# Reshaping an antibody Fv against a bacterial DUF4242 protein

The target is a bacterial DUF4242 domain-containing protein, and the sequence used may be just one domain of it. The binding site spans two helices and the loops and strand beside them, mixing charged side chains with exposed leucines.

Target sequence: MPKFVIERDLSPGQVPSDDQIREDSLKSLQVLRELGPETQWIQGYVTDDKIYCIYYAPDESLVLEHARRGGFRADRVTAVRRLLDPTNFQ

Starting antibody Fv: VH: QVQLVQSGAEVKKPGASVKVSCKASGYNSEYGFMHWVRQAPGQGLEWMGEILGYNGKTNYNEKFNTRVTMTRDTSTSTVYMELSSLRSEDTAVYYCVLSKFVSVDQLKSYWGQGTTVTVSS VL: DIQLTQSPSFLSASVGDRVTITCSASTSINNLEWYQQKPGKAPKLLIYTVDKLQSGVPSRFSGSGSGTEFTLTISSLQPEDFATYYCHQIYGPTGTFGQGTKLEIK

This is the structural model for those sequences.
């Protein structure tokens, strides 16, 4: 299953509140149920100037459709070629 | 290339039902959303509902919730919209509609050619 | 259902004018689209995700807004822009259209 890194840019000082993150996350999960089980949100990382989200999806178009339906910006979508995990280097 | 081809015009009497088909080609019907939109003569656009490609789940406009049924046949890439208990105000052109990103910066909206349904006594 | 109300419902303007059409939502939404429809034709997508211009749409069209208030602006009206314009949302569980704004030549 392909994996994607999604970036959403934030203006300086525009980090979402905990309540906004909760609301956006619930909306995201609702949209994912509509798209089907092959589109999955794995994790999100909120920094001072970006939000990074990791998704499984059949292709890039579904990641973009998730963003469109949920009202999320997807400023950059990048397909993951390889996973590097230290536990795999024994 | 995505193409949506709808079934032909229908003339119905009040109280009857109509079932309009929409055959899609050039996209994977398992992923996406097919919408139905109608437009009565001289009136605006009215969203009727959608059917999800993956599991066939439907979301209907409350106005039509008790009278509309949307179904699909994934083997033929065809979606159906059935409207029951027809009234004269249901006279309209009915469109199936699909939107799809063809690149990160480009959303394409695809409309069927429209199916005219006329309800008259 | 999320109700969308467009203003004005009807607008008469001249070639070269700047035109603004507004769309008010009954609740806060994070996305909105704009469509153009000419008589006898299917609607054409102009703007998606509030402010993103569809490829092939002239740059005189722009969208803006947030929360419950959104606008479509045509900076310098051209003869081919006389049409009916609709806002449309898919943010809620059910989609809806505004009632339309008919733009006619003065």
């Amino acid at each position: 299953m392909p994996k994607f890194v999604i970036e959403r840019d934030l203006s300086p000082g525009q980090v979402p509140s905990d309540d906004q993150i909760r609301e956006d996350s619930l909306k995201s999960l609702q949209v994912l149920r509509e798209l089907g089980p092959e589109t999955q949100w794995i994790q999100g990382y909120v920094t001072d100037d970006k939000i990074y989200c990791i998704y499984y999806a059949p292709d890039e178009s579904l990641v973009l459709e998730h963003a469109r339906r949920g009202g999320f910006r997807a400023d950059r979508v990048t397909a993951v070629r390889r996973l590097l995990d230290p536990t795999n280097f024994q | 290339q995505v193409q949506l081809v709808q079934s032909g015009a229908e003339v119905k009497k009040p109280g009857a039902s109509v079932k309009v088909s929409c055959k899609a080609s050039g996209y994977n019907s398992e992923y996406g959303f097919m919408h139905w939109v109608r437009q009565a003569p001289g009136q605006g656009l009215e969203w009727m509902g959608e059917i999800l490609g993956y599991n066939g789940k439907t979301n209907y406009n409350e106005k039509f919730n008790t009278r509309v049924t949307m179904t699909r046949d994934t083997s033929t890439s065809t979606v159906y919209m059935e409207l029951s208990s027809l009234r004269s105000e249901d006279t309209a052109v009915y469109y199936c509609v699909l939107s799809k990103f063809v690149s990160v910066d480009q959303l394409k909206s695809y409309w069927g050619q429209g199916t005219t349904v006329t309800v008259s006594s | 259902d999320i109700q969308l109300t467009q203003s004005p419902s009807f607008l008469s303007a001249s070639v070269g004018d700047r035109v603004t059409i507004t769309c008010s939502a009954s609740t806060s939404i994070n996305n909105l689209e704009w469509y153009q429809q000419k008589p006898g034709k299917a609607p054409k997508l102009l703007i998606y995700t509030v402010d993103k211009l569809q490829s092939g749409v002239p740059s005189r069209f722009s969208g803006s807004g947030s929360g419950t208030e959104f606008t479509l602006t045509i900076s310098s009206l051209q003869p081919e822009d006389f049409a009916t314009y609709y806002c449309h949302q898919i943010y809620g569980p059910t989609g809806t259209f505004g009632q339309g704004t008919k733009l006619e030549i003065k």

All structures here are computed, and every effect described rests on how a structure prediction model scores the interface, with nothing measured. Numbering runs sequentially along each chain and follows no antibody scheme. Binder residues are marked heavy or light, and unmarked residues are the target's. Each variant is compared with the baseline, the best design up to that point.

## 1. Light G92R

Q: Light G92 in CDR-L3 only grazes target K27. What does an arginine do here?

A: Predicted binding is essentially unchanged, and the swap is dropped. The arginine lies against E34 and forms a salt bridge with it, but also comes near the positive R69. Attraction and repulsion may cancel.

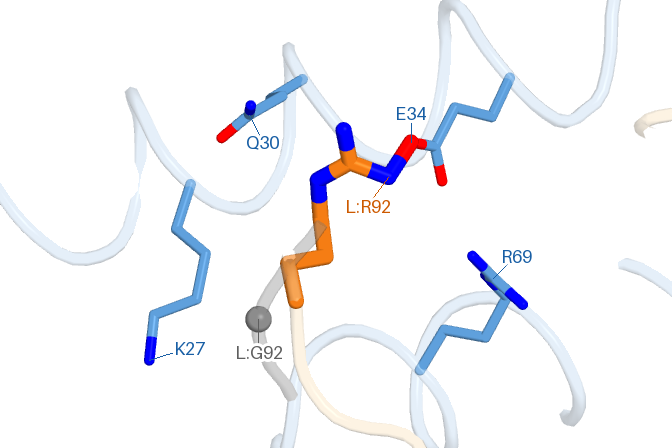
Light G92R, with the old side chain gray, the new one orange and target K27, Q30, E34 and R69 blue. Throughout, dashed lines are the polar contacts of just the one model drawn; the discussion ignores those that don't recur across predictions.

## 2. Heavy L107S / light Y91K

Q: Heavy L107 rests on R68, while light Y91 contacts K27, G70 and G71 and hydrogen-bonds to K27 through its backbone. How do serine and lysine compare?

A: The variant ranks far lower and is discarded. It cannot be placed on the target with confidence, so its contacts are unknown. Lost packing and a positive charge beside K27 are both plausible causes.

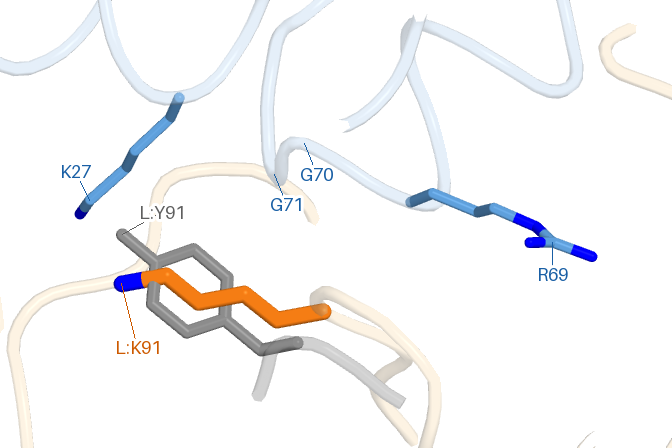
Light Y91K with target K27, R69, G70 and G71.

## 3. Heavy F33D / heavy S103Y

Q: Heavy F33 in CDR-H1 sits against E34, L35, E65 and R69, and heavy S103 brushes L64. What if they become aspartate and tyrosine?

A: Predicted binding is much weaker, so the baseline stays. No reliable binding arrangement emerges. Trading an aromatic ring for an acid near two glutamates looks costly, though the tyrosine may contribute.

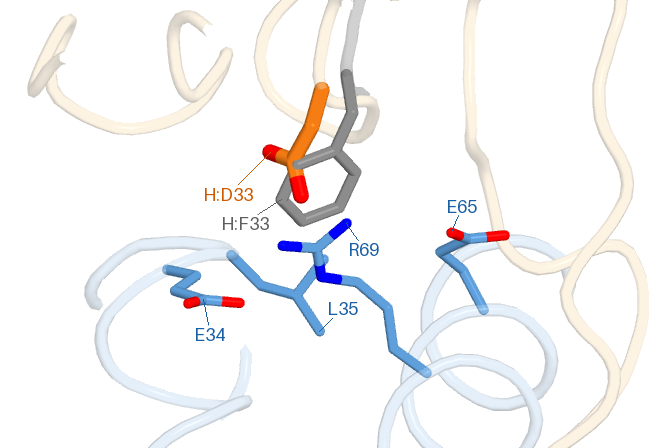
Heavy F33D, laid onto the earlier design's pose, with target E34, L35, E65 and R69.

## 4. Light N30R / light N31Y

Q: In CDR-L1, light N30 touches G71 and light N31 hydrogen-bonds to the R68 backbone. What comes of two larger side chains?

A: The variant ranks higher and becomes the baseline. Light R30 hydrogen-bonds to the G71 backbone and lies along G71, F72 and R73, despite sharing R73's charge. Light Y31 covers A67, R68, G71 and F72 and bonds to the F72 backbone.

Fuller coverage of this loop's exposed backbone probably helps, but the heavy chain adjusts too. Heavy N55, heavy K100 and heavy V104 gain contacts, while heavy Y31 loses E38 and heavy L52 loses E34.

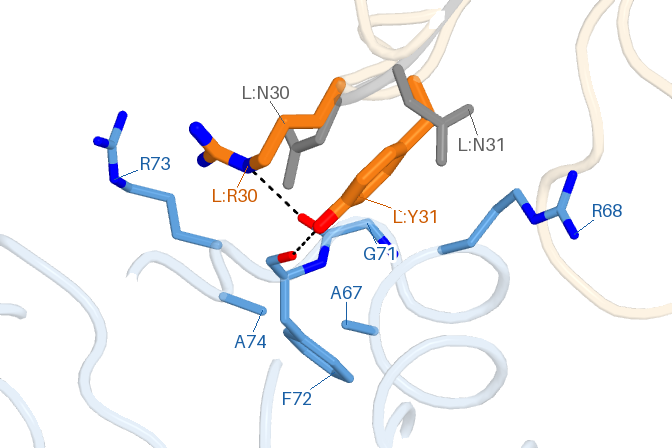
Light N30R / light N31Y, with the old binder laid onto the new pose, beside target A67, R68, G71, F72 and R73.

## 5. Light Y91D

Q: Light Y91 hydrogen-bonds to K27 and leans on K27, G70 and G71. How does an acid fare beside that lysine?

A: The calculation strongly disfavors it, and the baseline holds. The aspartate makes a salt bridge with K27 but gives up the ring's packing, and heavy V104 leaves R76. In this setting, the charge pair apparently cannot repay those losses.

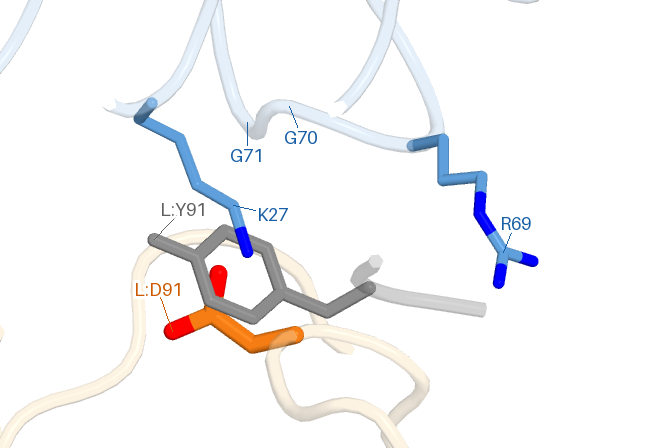
Light Y91D with target K27, R69, G70 and G71.

## 6. Light P93S

Q: Light P93 in CDR-L3 lies against E34. What happens with a serine in its place?

A: Predicted binding is improved, and the swap is carried forward. The serine only skims R69, but the backbone of neighboring light G92 now hydrogen-bonds to that arginine, and heavy Y54 bonds to E38. Removing the rigid proline may let the loop settle closer to R69.

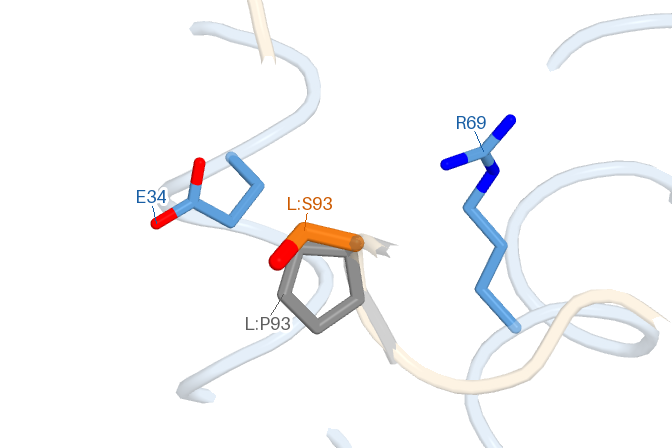
Light P93S with target E34 and R69.

## 7. Heavy Y31V / heavy V104H

Q: Heavy Y31 covers P58, D59 and L62, and heavy V104 meets the strand at R76 and V77. What do valine and histidine bring?

A: Predicted affinity is lower, and neither swap is kept. Heavy H104 contacts L64 and makes a backbone hydrogen bond to E60, while heavy V31 has no consistent partner. Valine may be too short to reach its patch, and leaving the strand could also cost something.

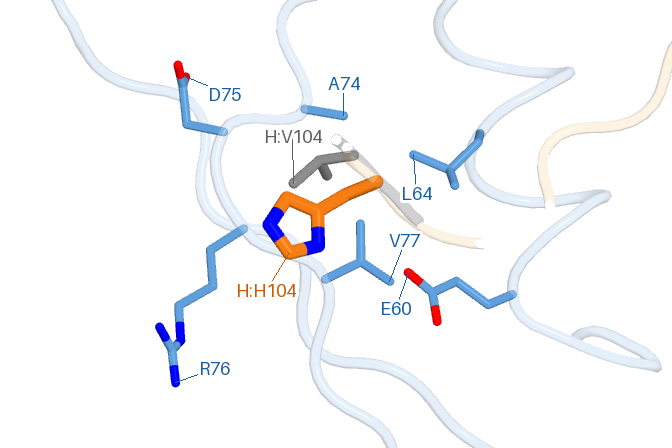
Heavy V104H with target E60, L64, R76 and V77.

## 8. Heavy S99I / light E33L

Q: Heavy S99 holds R68 with side-chain and backbone hydrogen bonds, and light E33 forms a salt bridge with it. What if both turn hydrophobic?

A: Predicted binding is sharply reduced, and the pair is rejected. The modelled complex is too uncertain to read. The likely problem is burying a charged arginine without its polar partners.

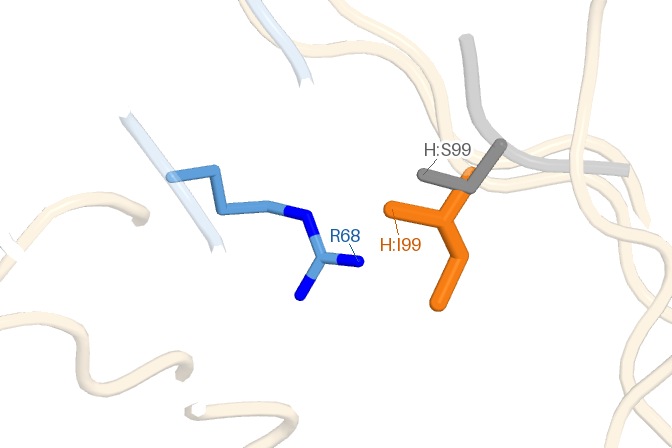
Heavy S99I with target R68.

## 9. Heavy M34I / heavy Y54F / light Y91D

Q: Heavy M34 makes no lasting target contact, heavy Y54 rests on E38 and P58 and hydrogen-bonds to E38, and light Y91 touches K27 and G70. How do the three swaps fare together?

A: Predicted binding is stronger, and all three enter the baseline. Heavy I34 stays off the target. Heavy F54 keeps the ring's packing, heavy N55 takes over the bond to E38, and light D91 forms a salt bridge with K27.

Light Y91D alone ranks far lower in variant 5, so its effect seems to depend on its surroundings, which now also include light S93. No single swap can be credited.

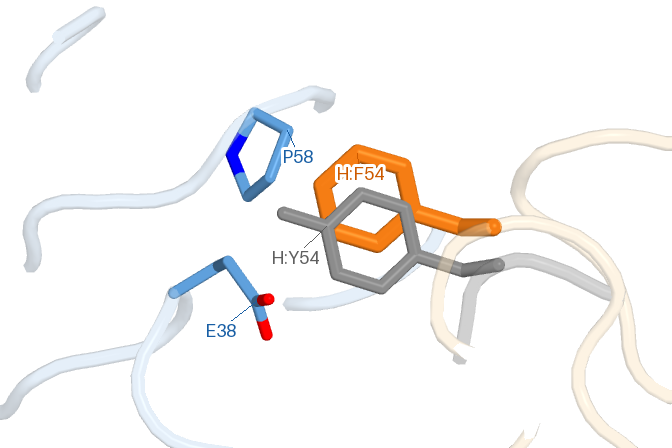
Heavy Y54F with target E38 and P58.

## 10. Heavy L107F / heavy S109A / light G95N

Q: Heavy L107 now just brushes R68, while heavy S109 and light G95 have no regular target partner. What does changing them do?

A: The variant ranks about level with the baseline, which stays. Heavy F107 lies against R68, and the other two remain out of contact. Gains such as a salt bridge from light R30 to D24 may be offset by losses, including heavy S99's backbone bond to R68.

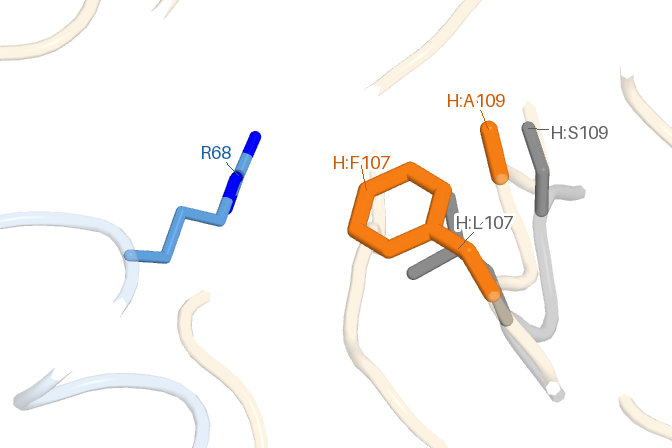
Heavy L107F / heavy S109A with target R68.

## 11. Heavy H35Y / light Y31R / light D91N

Q: Heavy H35 grazes R69, light Y31 covers A67, R68 and G71 and bonds to the F72 backbone, and light D91 pairs with K27. What follows from replacing all three?

A: Predicted affinity is far lower, and none is retained. Heavy Y35 finds no stable contact. Light R31 keeps the F72 bond but rests only on R68, and light N91 reduces the salt bridge to a hydrogen bond. Making the light chain more positive against a basic surface probably hurts, as may the lost packing.

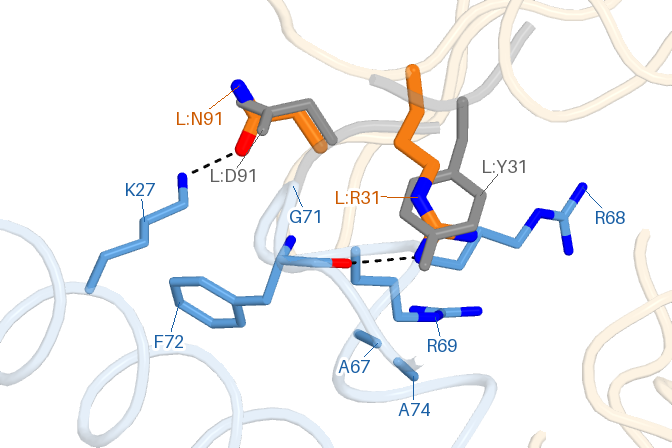
Light Y31R / light D91N with target K27, A67, R68, G71 and F72.

## 12. Heavy G53F

Q: Heavy G53 in CDR-H2 has no persistent contact with the target. What does a phenylalanine do there?

A: It ranks far lower, so the glycine stays. The ring finds no partner either. Although some contacts form elsewhere, hydrogen bonds vanish from heavy S99 to R68, heavy F101 to S61 and light R30 to G71. The added bulk may distort the loop and shift the whole Fv.

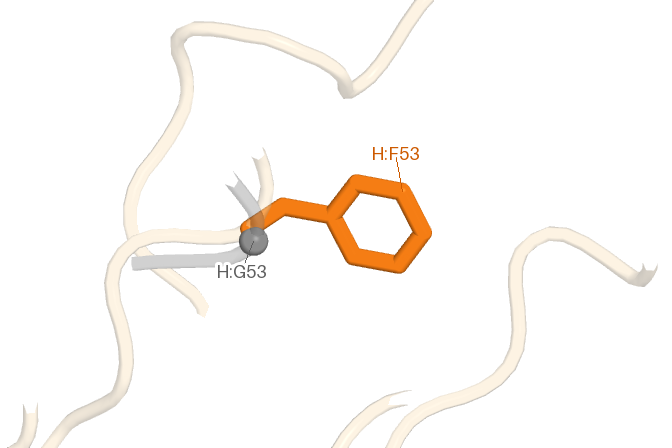
Heavy G53F, with no target residue near enough to draw.

## 13. Heavy S99T / light D51S

Q: Heavy S99 hydrogen-bonds to R68, while light D51 in CDR-L2 does not engage the target. How do threonine and serine compare?

A: Predicted binding is weaker, and the baseline stands. Heavy T99 only skims E65 and R68, without the hydrogen bonds, and light S51 remains unengaged. Threonine's extra methyl may spoil a close fit, though the light swap could matter indirectly.

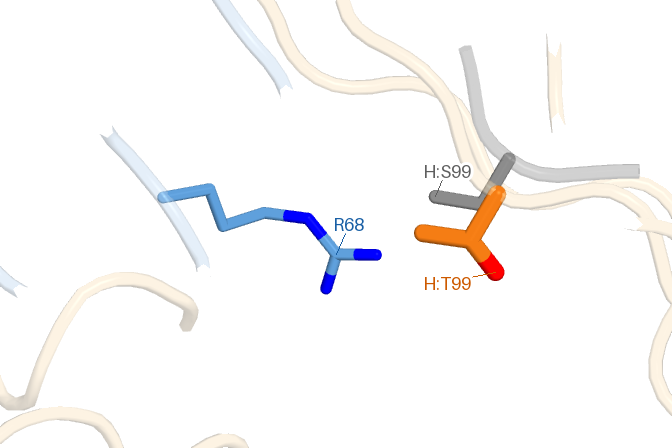
Heavy S99T with target R68.

## 14. Heavy S109A / light I90V

Q: Heavy S109 has no regular target contact, and light I90 in CDR-L3 leans on R69. What does trimming both do?

A: Predicted binding is about the same, and the pair is not adopted. Light V90 touches R68 in place of R69, and heavy A109 stays off the target. The contacts show little else.

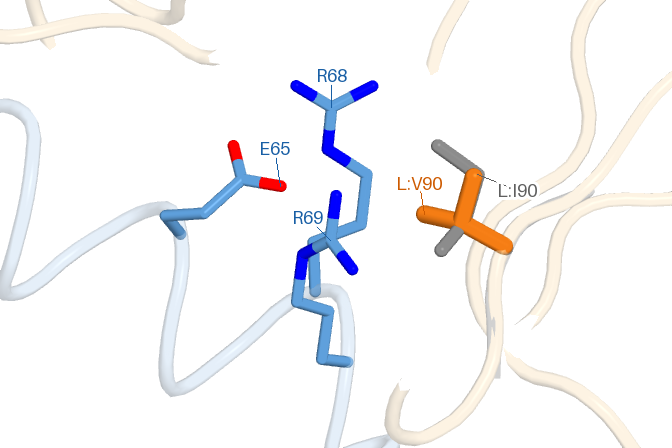
Light I90V with target E65, R68 and R69.

## 15. Light I90V

Q: With light I90 still against R69 in the baseline, what does the valine do alone?

A: The calculation disfavors it, so isoleucine remains. Contact again moves to R68, and the light S93 backbone gains a bond to E34. Isoleucine may support R69 better. If so, heavy S109A compensates in variant 14, in a way the contacts do not explain.

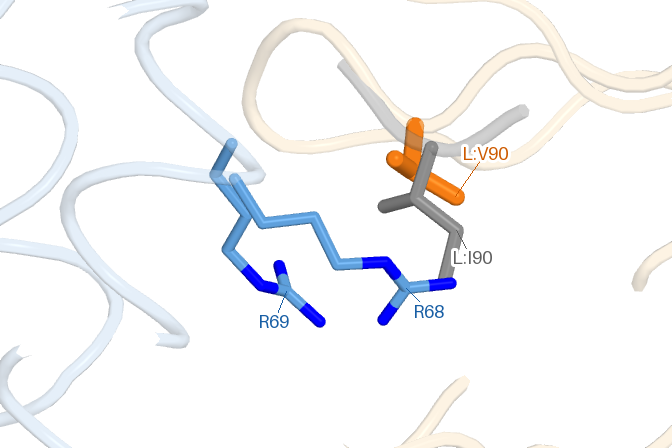
Light I90V with target R68 and R69.

## 16. Light T94I

Q: Light T94 lies in CDR-L3 without a consistent target partner. What changes with isoleucine?

A: Predicted affinity holds roughly steady, and the baseline is kept. The isoleucine does not engage the target either, which probably explains the indifference.

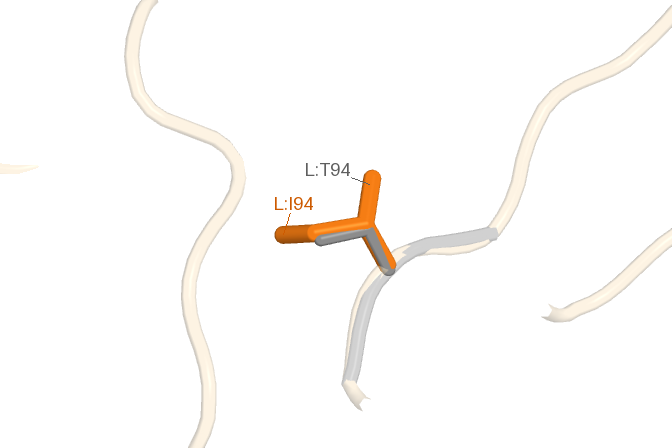
Light T94I, with no target residue close enough to show.

## 17. Heavy N55D

Q: Heavy N55 in CDR-H2 hydrogen-bonds to E38 and the L35 backbone. How does the similarly shaped aspartate fare?

A: Predicted binding is greatly reduced, and the swap is dropped. Both bonds disappear, along with contacts from heavy L52 to L62 and heavy F54 to P58, and heavy S99's backbone bond to R68. Aspartate lacks the amide's hydrogen-bond donor, and E38 probably repels it.

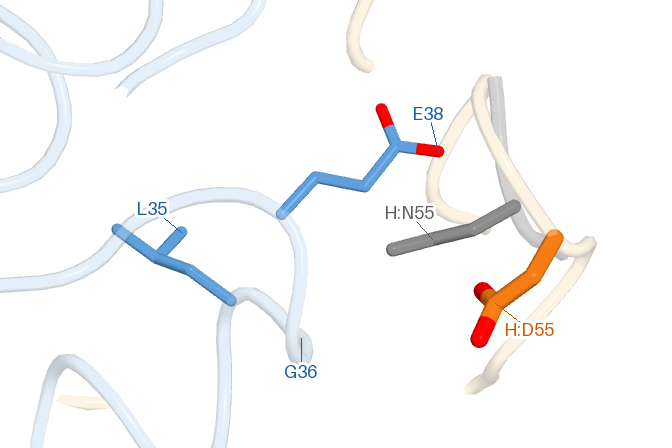
Heavy N55D with target L35, G36 and E38.

## 18. Heavy F54Y / light Y31Q / light S93L

Q: Heavy F54 rests on E38 and P58, light Y31 covers A67, R68 and G71 and bonds to the F72 backbone, and light S93 now touches E34. What do these swaps do together?

A: The variant ranks far lower and is set aside. Heavy Y54 keeps the same packing, and light L93 makes a backbone bond to E34. Light Q31 touches only R69, and heavy S99 loses its backbone bond to R68. Losing the light-chain tyrosine is a plausible cause, but it is not tested alone.

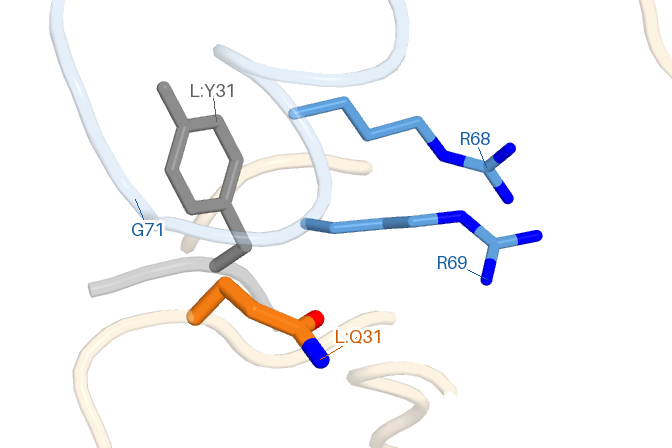
Light Y31Q, with the old binder laid onto the new pose, beside target R68, R69 and G71.

## The resulting design

The best design overall is variant 9, which carries heavy M34I / heavy Y54F / light N30R / light N31Y / light Y91D / light P93S. It ranks far higher than the starting Fv, and its interface is predicted with confidence.

Final sequence: VH: QVQLVQSGAEVKKPGASVKVSCKASGYNSEYGFIHWVRQAPGQGLEWMGEILGFNGKTNYNEKFNTRVTMTRDTSTSTVYMELSSLRSEDTAVYYCVLSKFVSVDQLKSYWGQGTTVTVSS VL: DIQLTQSPSFLSASVGDRVTITCSASTSIRYLEWYQQKPGKAPKLLIYTVDKLQSGVPSRFSGSGSGTEFTLTISSLQPEDFATYYCHQIDGSTGTFGQGTKLEIK

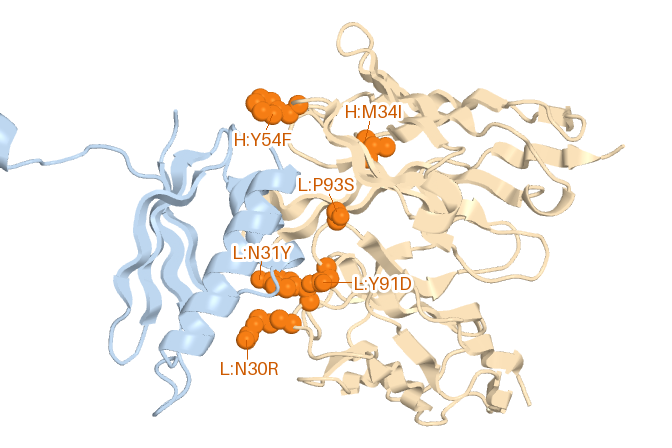
The whole final complex, with the target pale blue, the binder pale orange and side chains that differ from the start as orange spheres.

## What this target wants from a binder

The predictions favor polar partners for the target's central arginines. Heavy S99 and light E33 hold R68, while heavy E50 and the light G92 backbone hold R69, with serine preferred to proline at light 93. Hydrophobic heavy F33, heavy F101 and light I90 pack around these pairings.

On the basic side, the calculation favors arginine at light 30 together with tyrosine at light 31, large side chains that reach the backbone of G71 and F72. An acid at light 91 can pair with K27, but is favored only in combination with other swaps. Around E38 and P58, the preferred design has aromatic rings at heavy 31 and heavy 54, a neutral hydrogen-bond donor at heavy 55 and glycine at heavy 53.

Single swaps argue against an acid at heavy 55, a bulky ring at heavy 53 and shortening light I90 alone. With less certainty about the cause, combined swaps argue against stripping R68 of its polar partners or removing the rings at heavy 31, heavy 33 and light 31. A new salt bridge does not by itself ensure stronger predicted binding, particularly when it costs packing or brings like charges together.